# Designing a minibinder against a bacterial VOC family protein

The binder covered a patch of a bacterial VOC family protein where several strands lay between short helices and loops. This surface mixed hydrophobic side chains with polar and charged ones, and the binder, 69 residues in four helices, lay across it.

Target sequence: MFARVSHIGVVVKDMEDALNVYTDILGLDPPEHQMDIPELGFKNAMLYMGDLGIELMQTTSTDPKNEFVRFLDRHGEGVYHLCVIVDDIEAQIKSLRAKGAEVLEVPPSQTIGQKRAFVKRRSAKGVLIEMMQG

Starting binder sequence: SEEEKKFEKELREFLRNSSGIGILYAFMKLAGVSEEEVEEAMKDAEKFEELLERGIKKTLEKFRERLRR

In silico complex, binder last:
């Protein structure tokens, strides 16, 4: 069962511009965390709207096969995904699949942390839903 | 080096806190692993960890190249 919303991911073209929008114009506090990893061609910043996390995500990749490049080409800037916390991720995956939803499992690891699962966009009217264990 | 150790720590924190499957795919592409290979490796947690560590090594190699510039 989906217990609560953790955050949304928003793909943006320019991190400084997006941060000005979300802080100066929209009035959110400065990001609690920012990362820039040029080797990955990726930046993010985590802001909060109340309890809801807003993860701003920018790629500097020009690879047309890059997931975020494809997203920008089709949609422009916008909400990429929704992350929810579930009470029992294994039971939730099983239940979703029994009802015909397509779910991608990502195992736990020392590198990326706890197990995660993704309800594919085709199964959620275009919304990519990330599930994490509460 | 201290710079490399700090960068690796930040990279691991980024990956642990990363949202969205797209970051994982982009990260693994640096290790030369296709999306299909990543998804197949996800069925075996030990193999998946090996691929992730390989991605970290490749990213650190790129970081070292950047430091030399």
């Amino acid at each position: 069962m989906f217990a609560r919303v953790s955050h949304i991911g928003v793909v943006v073209k320019d991190m400084e511009d997006a941060l000005n929008v979300y802080t100066d114009i929209l009035g959110l506090d400065p990001p609690e965390h920012q990362m820039d990893i040029p080797e990955l061609g990726f930046k993010n910043a985590m802001l909060y709207m109340g309890d809801l996390g807003i993860e701003l995500m920018q790629t500097t990749s020009t690879d047309p096969k890059n997931e975020f490049v494809r997203f920008l080409d089709r949609h422009g800037e916008g909400v990429y995904h929704l992350c929810v916390i579930v009470d029992d991720i294994e039971a939730q995956i099983k239940s979703l699949r029994a009802k015909g939803a397509e779910v991608l499992e990502v195992p736990p690891s020392q590198t990326i942390g706890q197990k995660r699962a993704f309800v594919k966009r085709r199964s959620a009217k275009g919304v990519l839903i990330e599930m994490m264990q509460g | 080096s201290e710079e490399e150790k700090k960068f690796e720590k930040e990279l691991r924190e980024f990956l642990r806190n990363s949202s969205g499957i797209g970051i994982l795919y982009a990260f693994m592409k640096l290790a030369g692993v296709s999306e299909e290979e990543v998804e197949e490796a996800m069925k075996d947690a030990e193999k998946f960890e090996e691929l992730l560590e390989r991605g970290i090594k490749k990213t650190l190699e790129k970081f070292r190249e950047r430091l030399r510039r």

All structures and binding outcomes here were predicted by computation, and none came from an experiment. Every mutation was in the binder, and each mutant was compared with the current lead, initially the starting design.

## p.Glu35Asp/p.Arg66Ala

Binder Glu35, in helix 3, formed a salt bridge with target Arg70. Binder Arg66, in helix 4, paired with target Glu39 and lay against Pro38. The calculation disfavored this mutant. Neither replacement kept a steady contact, so losing both salt bridges was the likely cost.

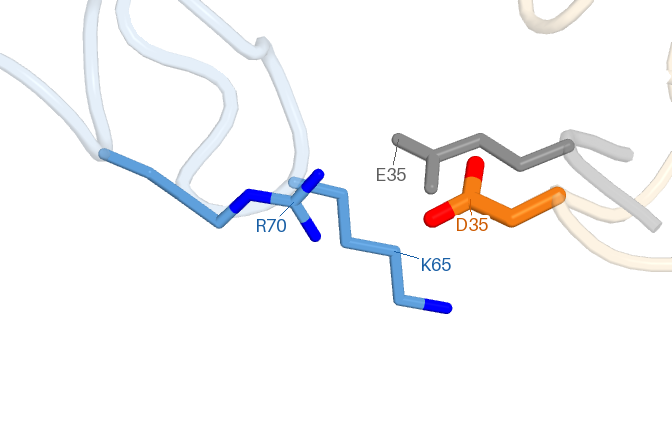
Binder p.Glu35Asp near target Lys65 and Arg70, with the old side chain gray, the new one orange and target residues blue. Only one of the repeated predictions is pictured each time, with dashes for its possible hydrogen bonds; the text goes by what most predictions agree on, which may be fewer bonds.

## p.Ala26Val/p.Lys29Gln

In helix 2, binder Ala26 grazed target Asn66, and binder Lys29 paired with target Asp63. This mutant was favored and became the current lead. The valine packed against target Phe68, while the glutamine hydrogen-bonded to Asp63 and rested on Lys65. Added hydrophobic contact plausibly helped, though neither mutation was tested alone.

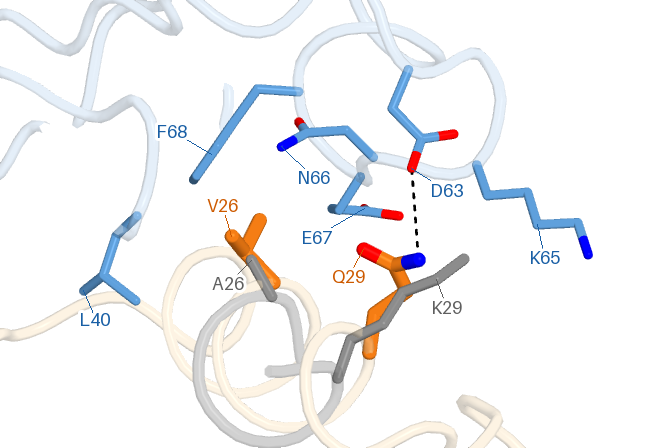
Binder p.Ala26Val/p.Lys29Gln with target Leu40, Asp63, Lys65 and Phe68.

## p.Leu24Arg/p.Phe48Tyr

Binder Leu24, in helix 2, had no steady partner, while Phe48, in helix 4, lay against target Val106, Pro107 and Ile112. The calculation strongly disfavored the pair. The arginine gained a salt bridge to target Glu67, but the tyrosine lost Ile112. Its hydroxyl may have suited that nonpolar patch poorly.

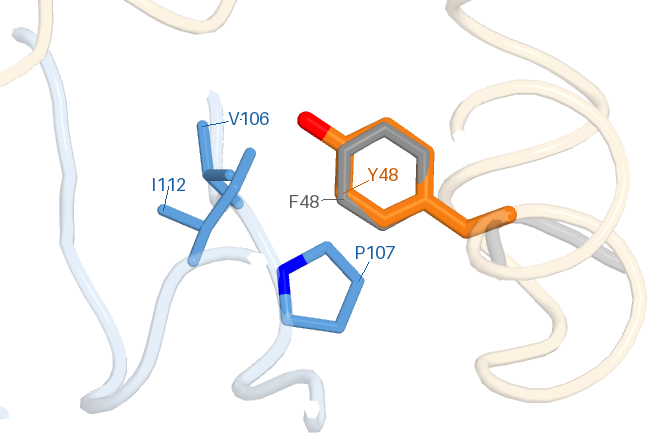
Binder p.Phe48Tyr with target Val106, Pro107 and Ile112.

## p.Ser18Phe/p.Ser19Gly

In the binder's first loop, Ser18 made a backbone hydrogen bond to target Arg116, and Ser19 bonded to target His7, Glu55 and His81. The calculation was essentially indifferent, and the current lead stayed. The phenylalanine reached target Met46 and the glycine took over the Arg116 bond, perhaps offsetting the lost polar contacts.

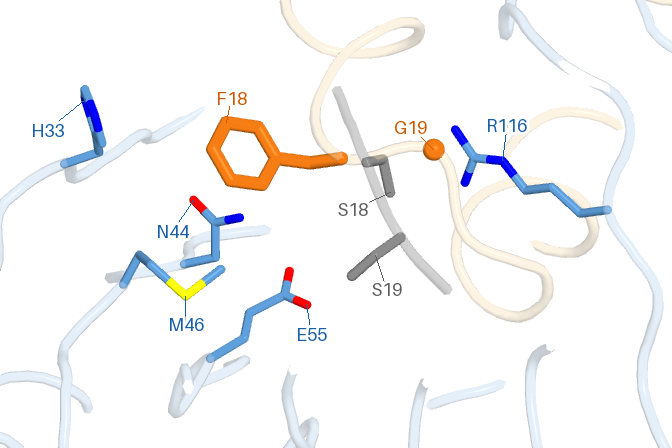
Binder p.Ser18Phe/p.Ser19Gly near target Met46, Glu55 and Arg116, with the old binder laid onto the new pose.

## p.Arg12Gln/p.Leu24Gln

Binder Arg12, in helix 1, only brushed target Thr111, and binder Leu24 lacked a steady contact. This combination was disfavored. Both glutamines hardly touched the target, leaving no direct explanation, although hydrogen bonds to target His7, Tyr80 and Thr111 disappeared elsewhere.

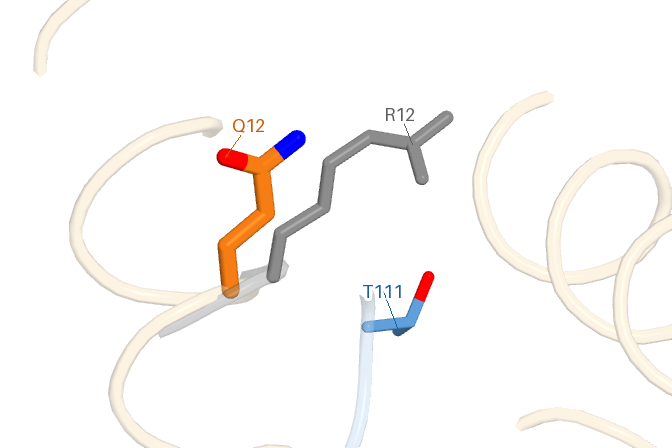
Binder p.Arg12Gln beside target Thr111.

## p.Ile21Val/p.Ile23Ala

In helix 2, binder Ile21 rested on target Phe118, and binder Ile23 on target Phe42 and Phe68. The calculation disfavored shortening them. The valine still reached Phe118, but the alanine lost both aromatic partners, probably leaving a hydrophobic space unfilled.

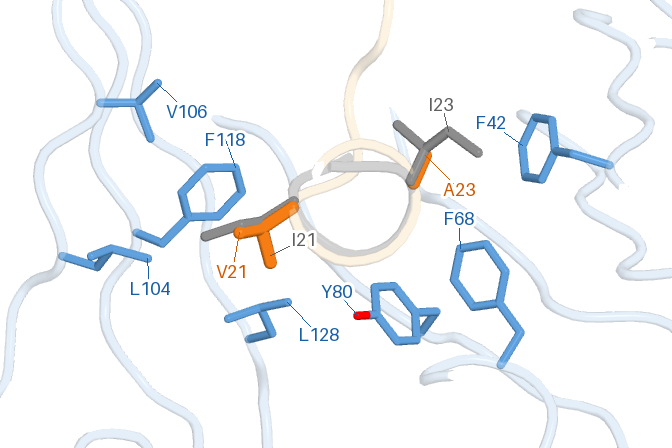
Binder p.Ile21Val/p.Ile23Ala with target Phe42, Phe68 and Phe118.

## p.Glu53Leu/p.Phe63Lys

In helix 4, binder Glu53 skimmed target Thr111, and binder Phe63 leaned on target Glu39. The mutant was neither favored nor disfavored, and was not kept. The leucine remained peripheral, and the lysine added a salt bridge to Glu39. Contacts lost elsewhere with target Thr111 may have canceled that gain.

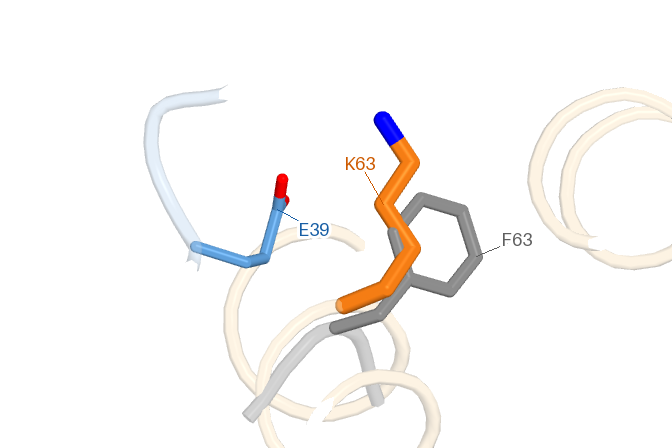
Binder p.Phe63Lys beside target Glu39.

## p.Gly22Ser/p.Arg66Ile

Binder Gly22, in helix 2, made a backbone hydrogen bond to target Tyr80, while binder Arg66 paired with target Glu39. The result was disfavored. The serine pressed against target Phe68 and Tyr80 without that bond, and the isoleucine touched Glu39 without complementing its charge. Either loss could have mattered.

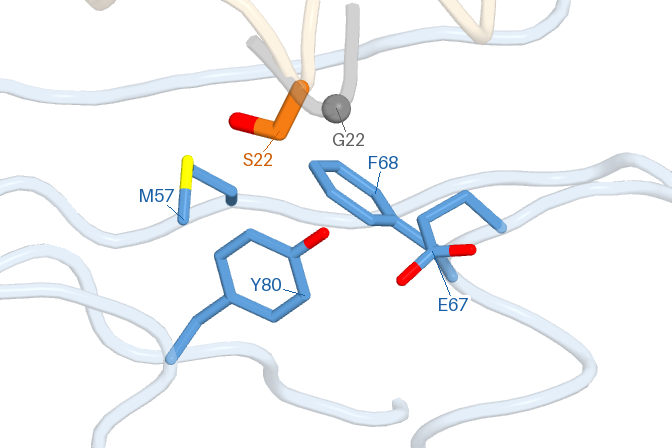
Binder p.Gly22Ser with target Met57, Glu67, Phe68 and Tyr80.

## p.Arg12Ala/p.Gly22Ala

Binder Arg12 lay at the edge of target Thr111, and binder Gly22 bonded to target Tyr80. The calculation disfavored the two alanines. The first remained marginal, while the second touched target Glu67, Phe68 and Tyr80 but lost the hydrogen bond. As with serine, even a small side chain seemed to prevent glycine's close approach.

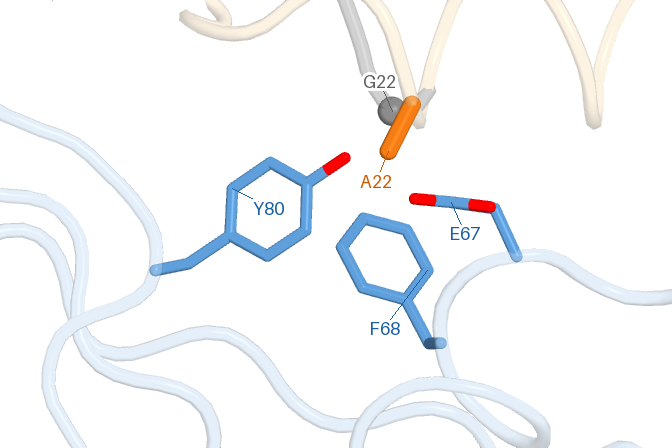
Binder p.Gly22Ala with target Glu67, Phe68 and Tyr80.

## p.Val26Ile/p.Phe48Tyr

Binder Val26 contacted target Phe68, and binder Phe48 covered target Val106, Pro107 and Ile112. This mutant was disfavored relative to the current lead. The isoleucine additionally reached target Phe42, but the tyrosine traded Ile112 for Ser109, again suggesting a poorer hydrophobic fit.

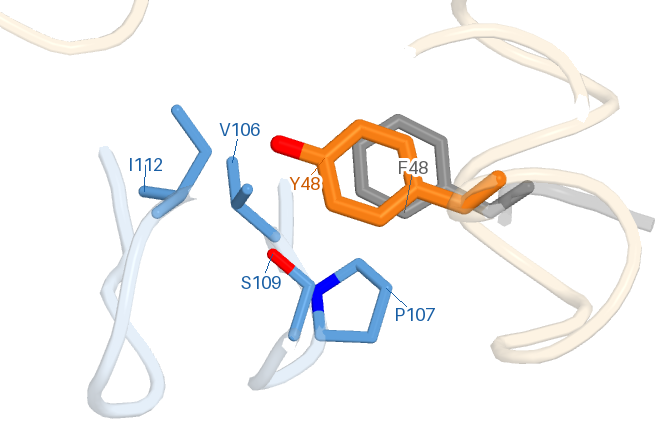
Binder p.Phe48Tyr with target Val106, Pro107, Ser109 and Ile112.

## p.Phe27Ile/p.Glu35Arg

Binder Phe27, in helix 2, scarcely met target Leu40. Binder Glu35 paired with target Arg70 but sat near the like-charged Glu67. Strongly favored by the calculation, this mutant became the current lead.

The isoleucine packed against target Leu40, as binder Ile23 and Val26 now did too. The arginine formed a salt bridge with target Glu67 and lay along Arg70 despite their shared charge. A tighter hydrophobic cluster and the switch of charge partner could both have contributed.

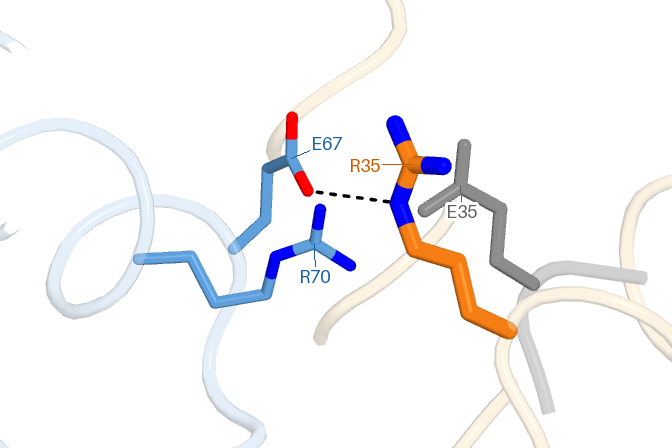
Binder p.Glu35Arg with target Glu67 and Arg70.

## p.Tyr25Met/p.Thr59Ala

Binder Tyr25, in helix 2, lay on target Glu67, and binder Thr59, in helix 4, on target Leu40. The calculation disfavored the change. The methionine kept its partner, but the alanine hardly reached Leu40, which may have loosened the packing there.

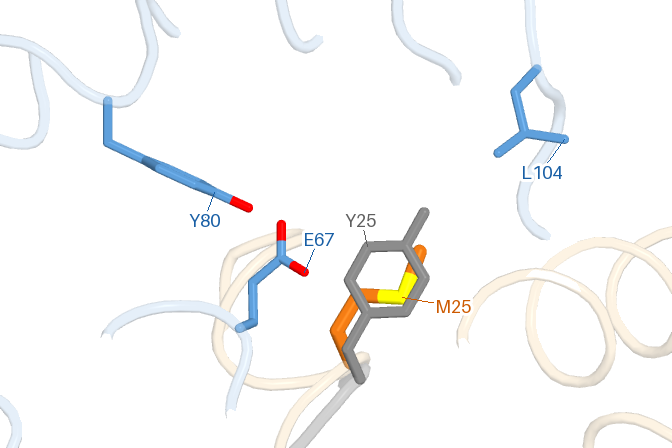
Binder p.Tyr25Met with target Glu67, Tyr80 and Leu104.

## p.Arg16Ser/p.Gly20Ser

Binder Arg16, in helix 1, hydrogen-bonded to the backbone of target Gln110 and, through its own backbone, to Arg116. Binder Gly20, in the loop, grazed target His81, Arg116 and Glu130. The calculation showed no real preference, so the current lead stood. Binder Ser16 kept only the Arg116 bond and Ser20 made glancing contacts, suggesting that the Gln110 bond was dispensable.

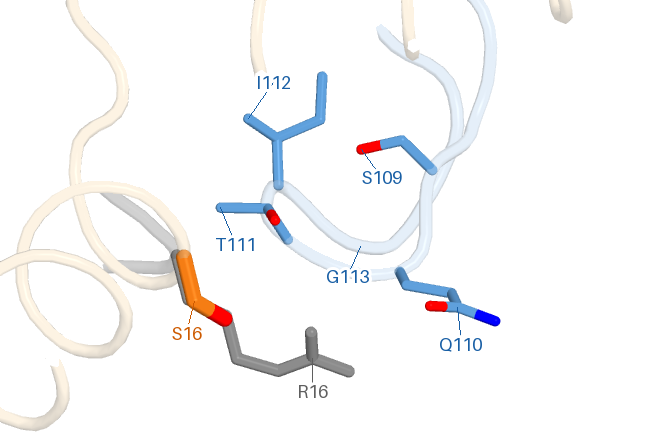
Binder p.Arg16Ser beside the target loop from Ser109 to Gly113.

## p.Phe48Tyr/p.Phe63Asp

Binder Phe48 spanned target Val106, Pro107, Ser109 and Ile112, while binder Phe63 touched target Glu39. This pairing was heavily disfavored. The tyrosine again lost Ile112, and the aspartate placed a negative charge beside Glu39. Repulsion probably compounded the poorer packing.

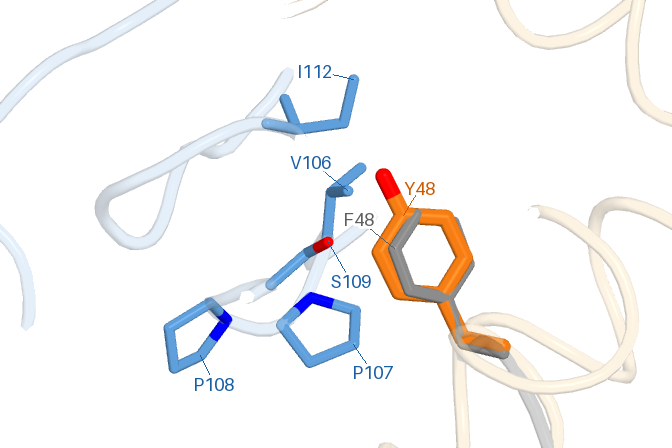
Binder p.Phe48Tyr with target Val106, Pro107, Ser109 and Ile112.

## p.Phe14Tyr/p.Glu49Tyr

Binder Phe14, in helix 1, nestled against target Met35, Ile37 and Phe42. Binder Glu49, in helix 4, skimmed target Ser109 through Thr111. The calculation favored neither design, and the mutations were dropped. Binder Tyr14 gave up Ile37 but hydrogen-bonded to target Glu55, and binder Tyr49 rested on Ser109. Finding a partner for the hydroxyl at position 14 perhaps made it tolerable.

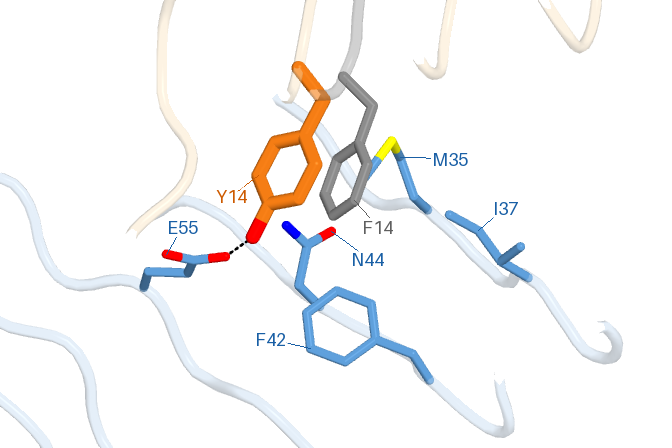
Binder p.Phe14Tyr with target Met35, Ile37, Phe42 and Glu55.

## p.Arg12Lys/p.Phe48Asp

In the current lead, binder Arg12 hydrogen-bonded to target Thr111, and binder Phe48 covered the patch around target Pro107 and Ile112. The calculation disfavored this mutant by a wide margin. It could not place the binder reliably, so no new contacts could be assigned. Putting a charge on that hydrophobic patch was the likelier cause, though the lysine's role was not separated.

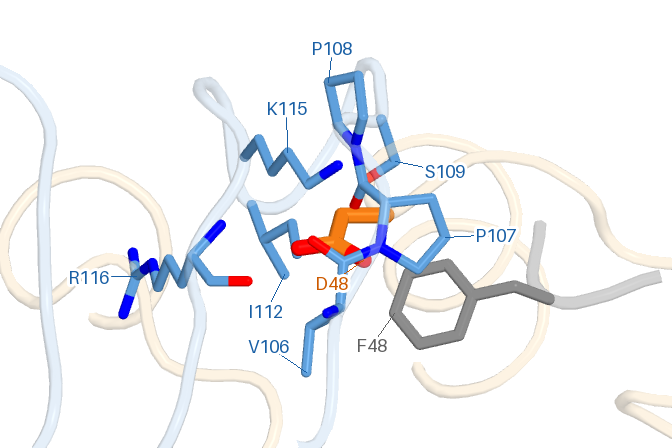
Binder p.Phe48Asp near target Val106, Pro107 and Ile112, with the mutant laid onto the earlier design's pose.

## p.Arg35Val/p.Glu39Asp

In helix 3, binder Arg35 paired with target Glu67 and lay along Arg70, while binder Glu39 touched target Leu104. The mutant was disfavored. Neither replacement held a steady contact, presumably because both were too short.

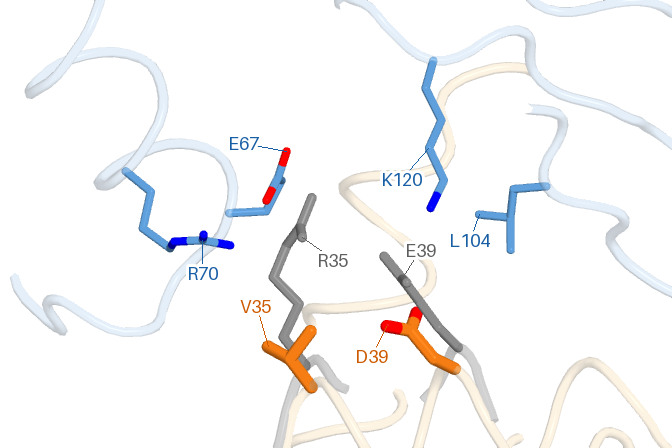
Binder p.Arg35Val/p.Glu39Asp with target Glu67, Arg70, Leu104 and Lys120.

## p.Ser19Ala/p.Arg35Glu

Binder Ser19 hydrogen-bonded to target His7, and binder Arg35 paired with target Glu67. The calculation disfavored these mutations. The alanine exchanged His7 for a backbone bond to target Arg116, and the glutamate regained target Arg70 but again sat near Glu67. Since an earlier mutant had tolerated losing that serine, the charge reversal seemed the likelier cause.

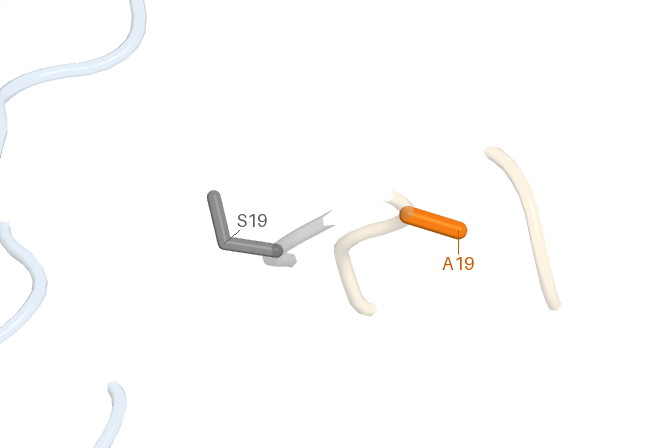
Binder p.Ser19Ala, with the old binder laid onto the new pose and no target residue close enough to draw.

## The final design

The best design carried p.Ala26Val/p.Phe27Ile/p.Lys29Gln/p.Glu35Arg. The calculation strongly favored it over the start and predicted its interface with confidence.

Final binder sequence: SEEEKKFEKELREFLRNSSGIGILYVIMQLAGVSREEVEEAMKDAEKFEELLERGIKKTLEKFRERLRR

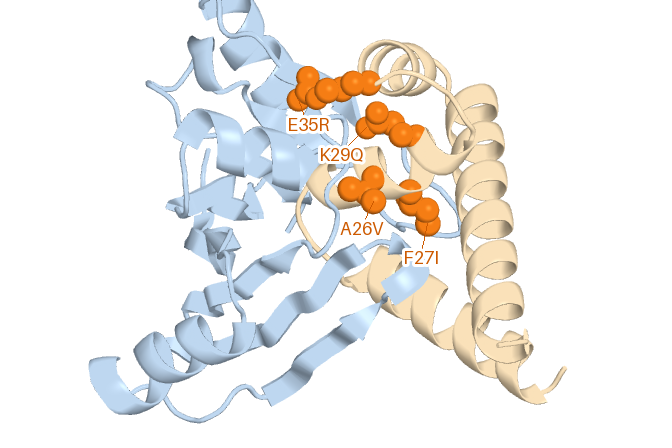
The final complex, with the target pale blue, the binder pale orange and side chains that differ from the start as orange spheres.

## What the predictions favored

The predictions favored aliphatic side chains at binder positions 23, 26 and 27, against target Leu40, Phe42 and Phe68. They also favored phenylalanine at binder position 48, over target Val106, Pro107 and Ile112. Binder Phe14 and Ile21 extended the hydrophobic contact to target Met35 and Phe118, with tyrosine tolerated at 14.

Around this packing, they favored glycine at binder position 22 for its backbone bond to target Tyr80, arginine at 35 toward target Glu67, and arginine at 66 toward target Glu39. Binder positions 16 and 18 to 20 appeared more forgiving.

The changes to avoid were tyrosine or aspartate at binder position 48, a side chain at 22, alanine at 23 or 59, and acidic residues facing target Glu39 or Glu67. Every mutant that replaced binder Arg12 was also disfavored. Because mutations always came in pairs, each of these preferences remained an inference.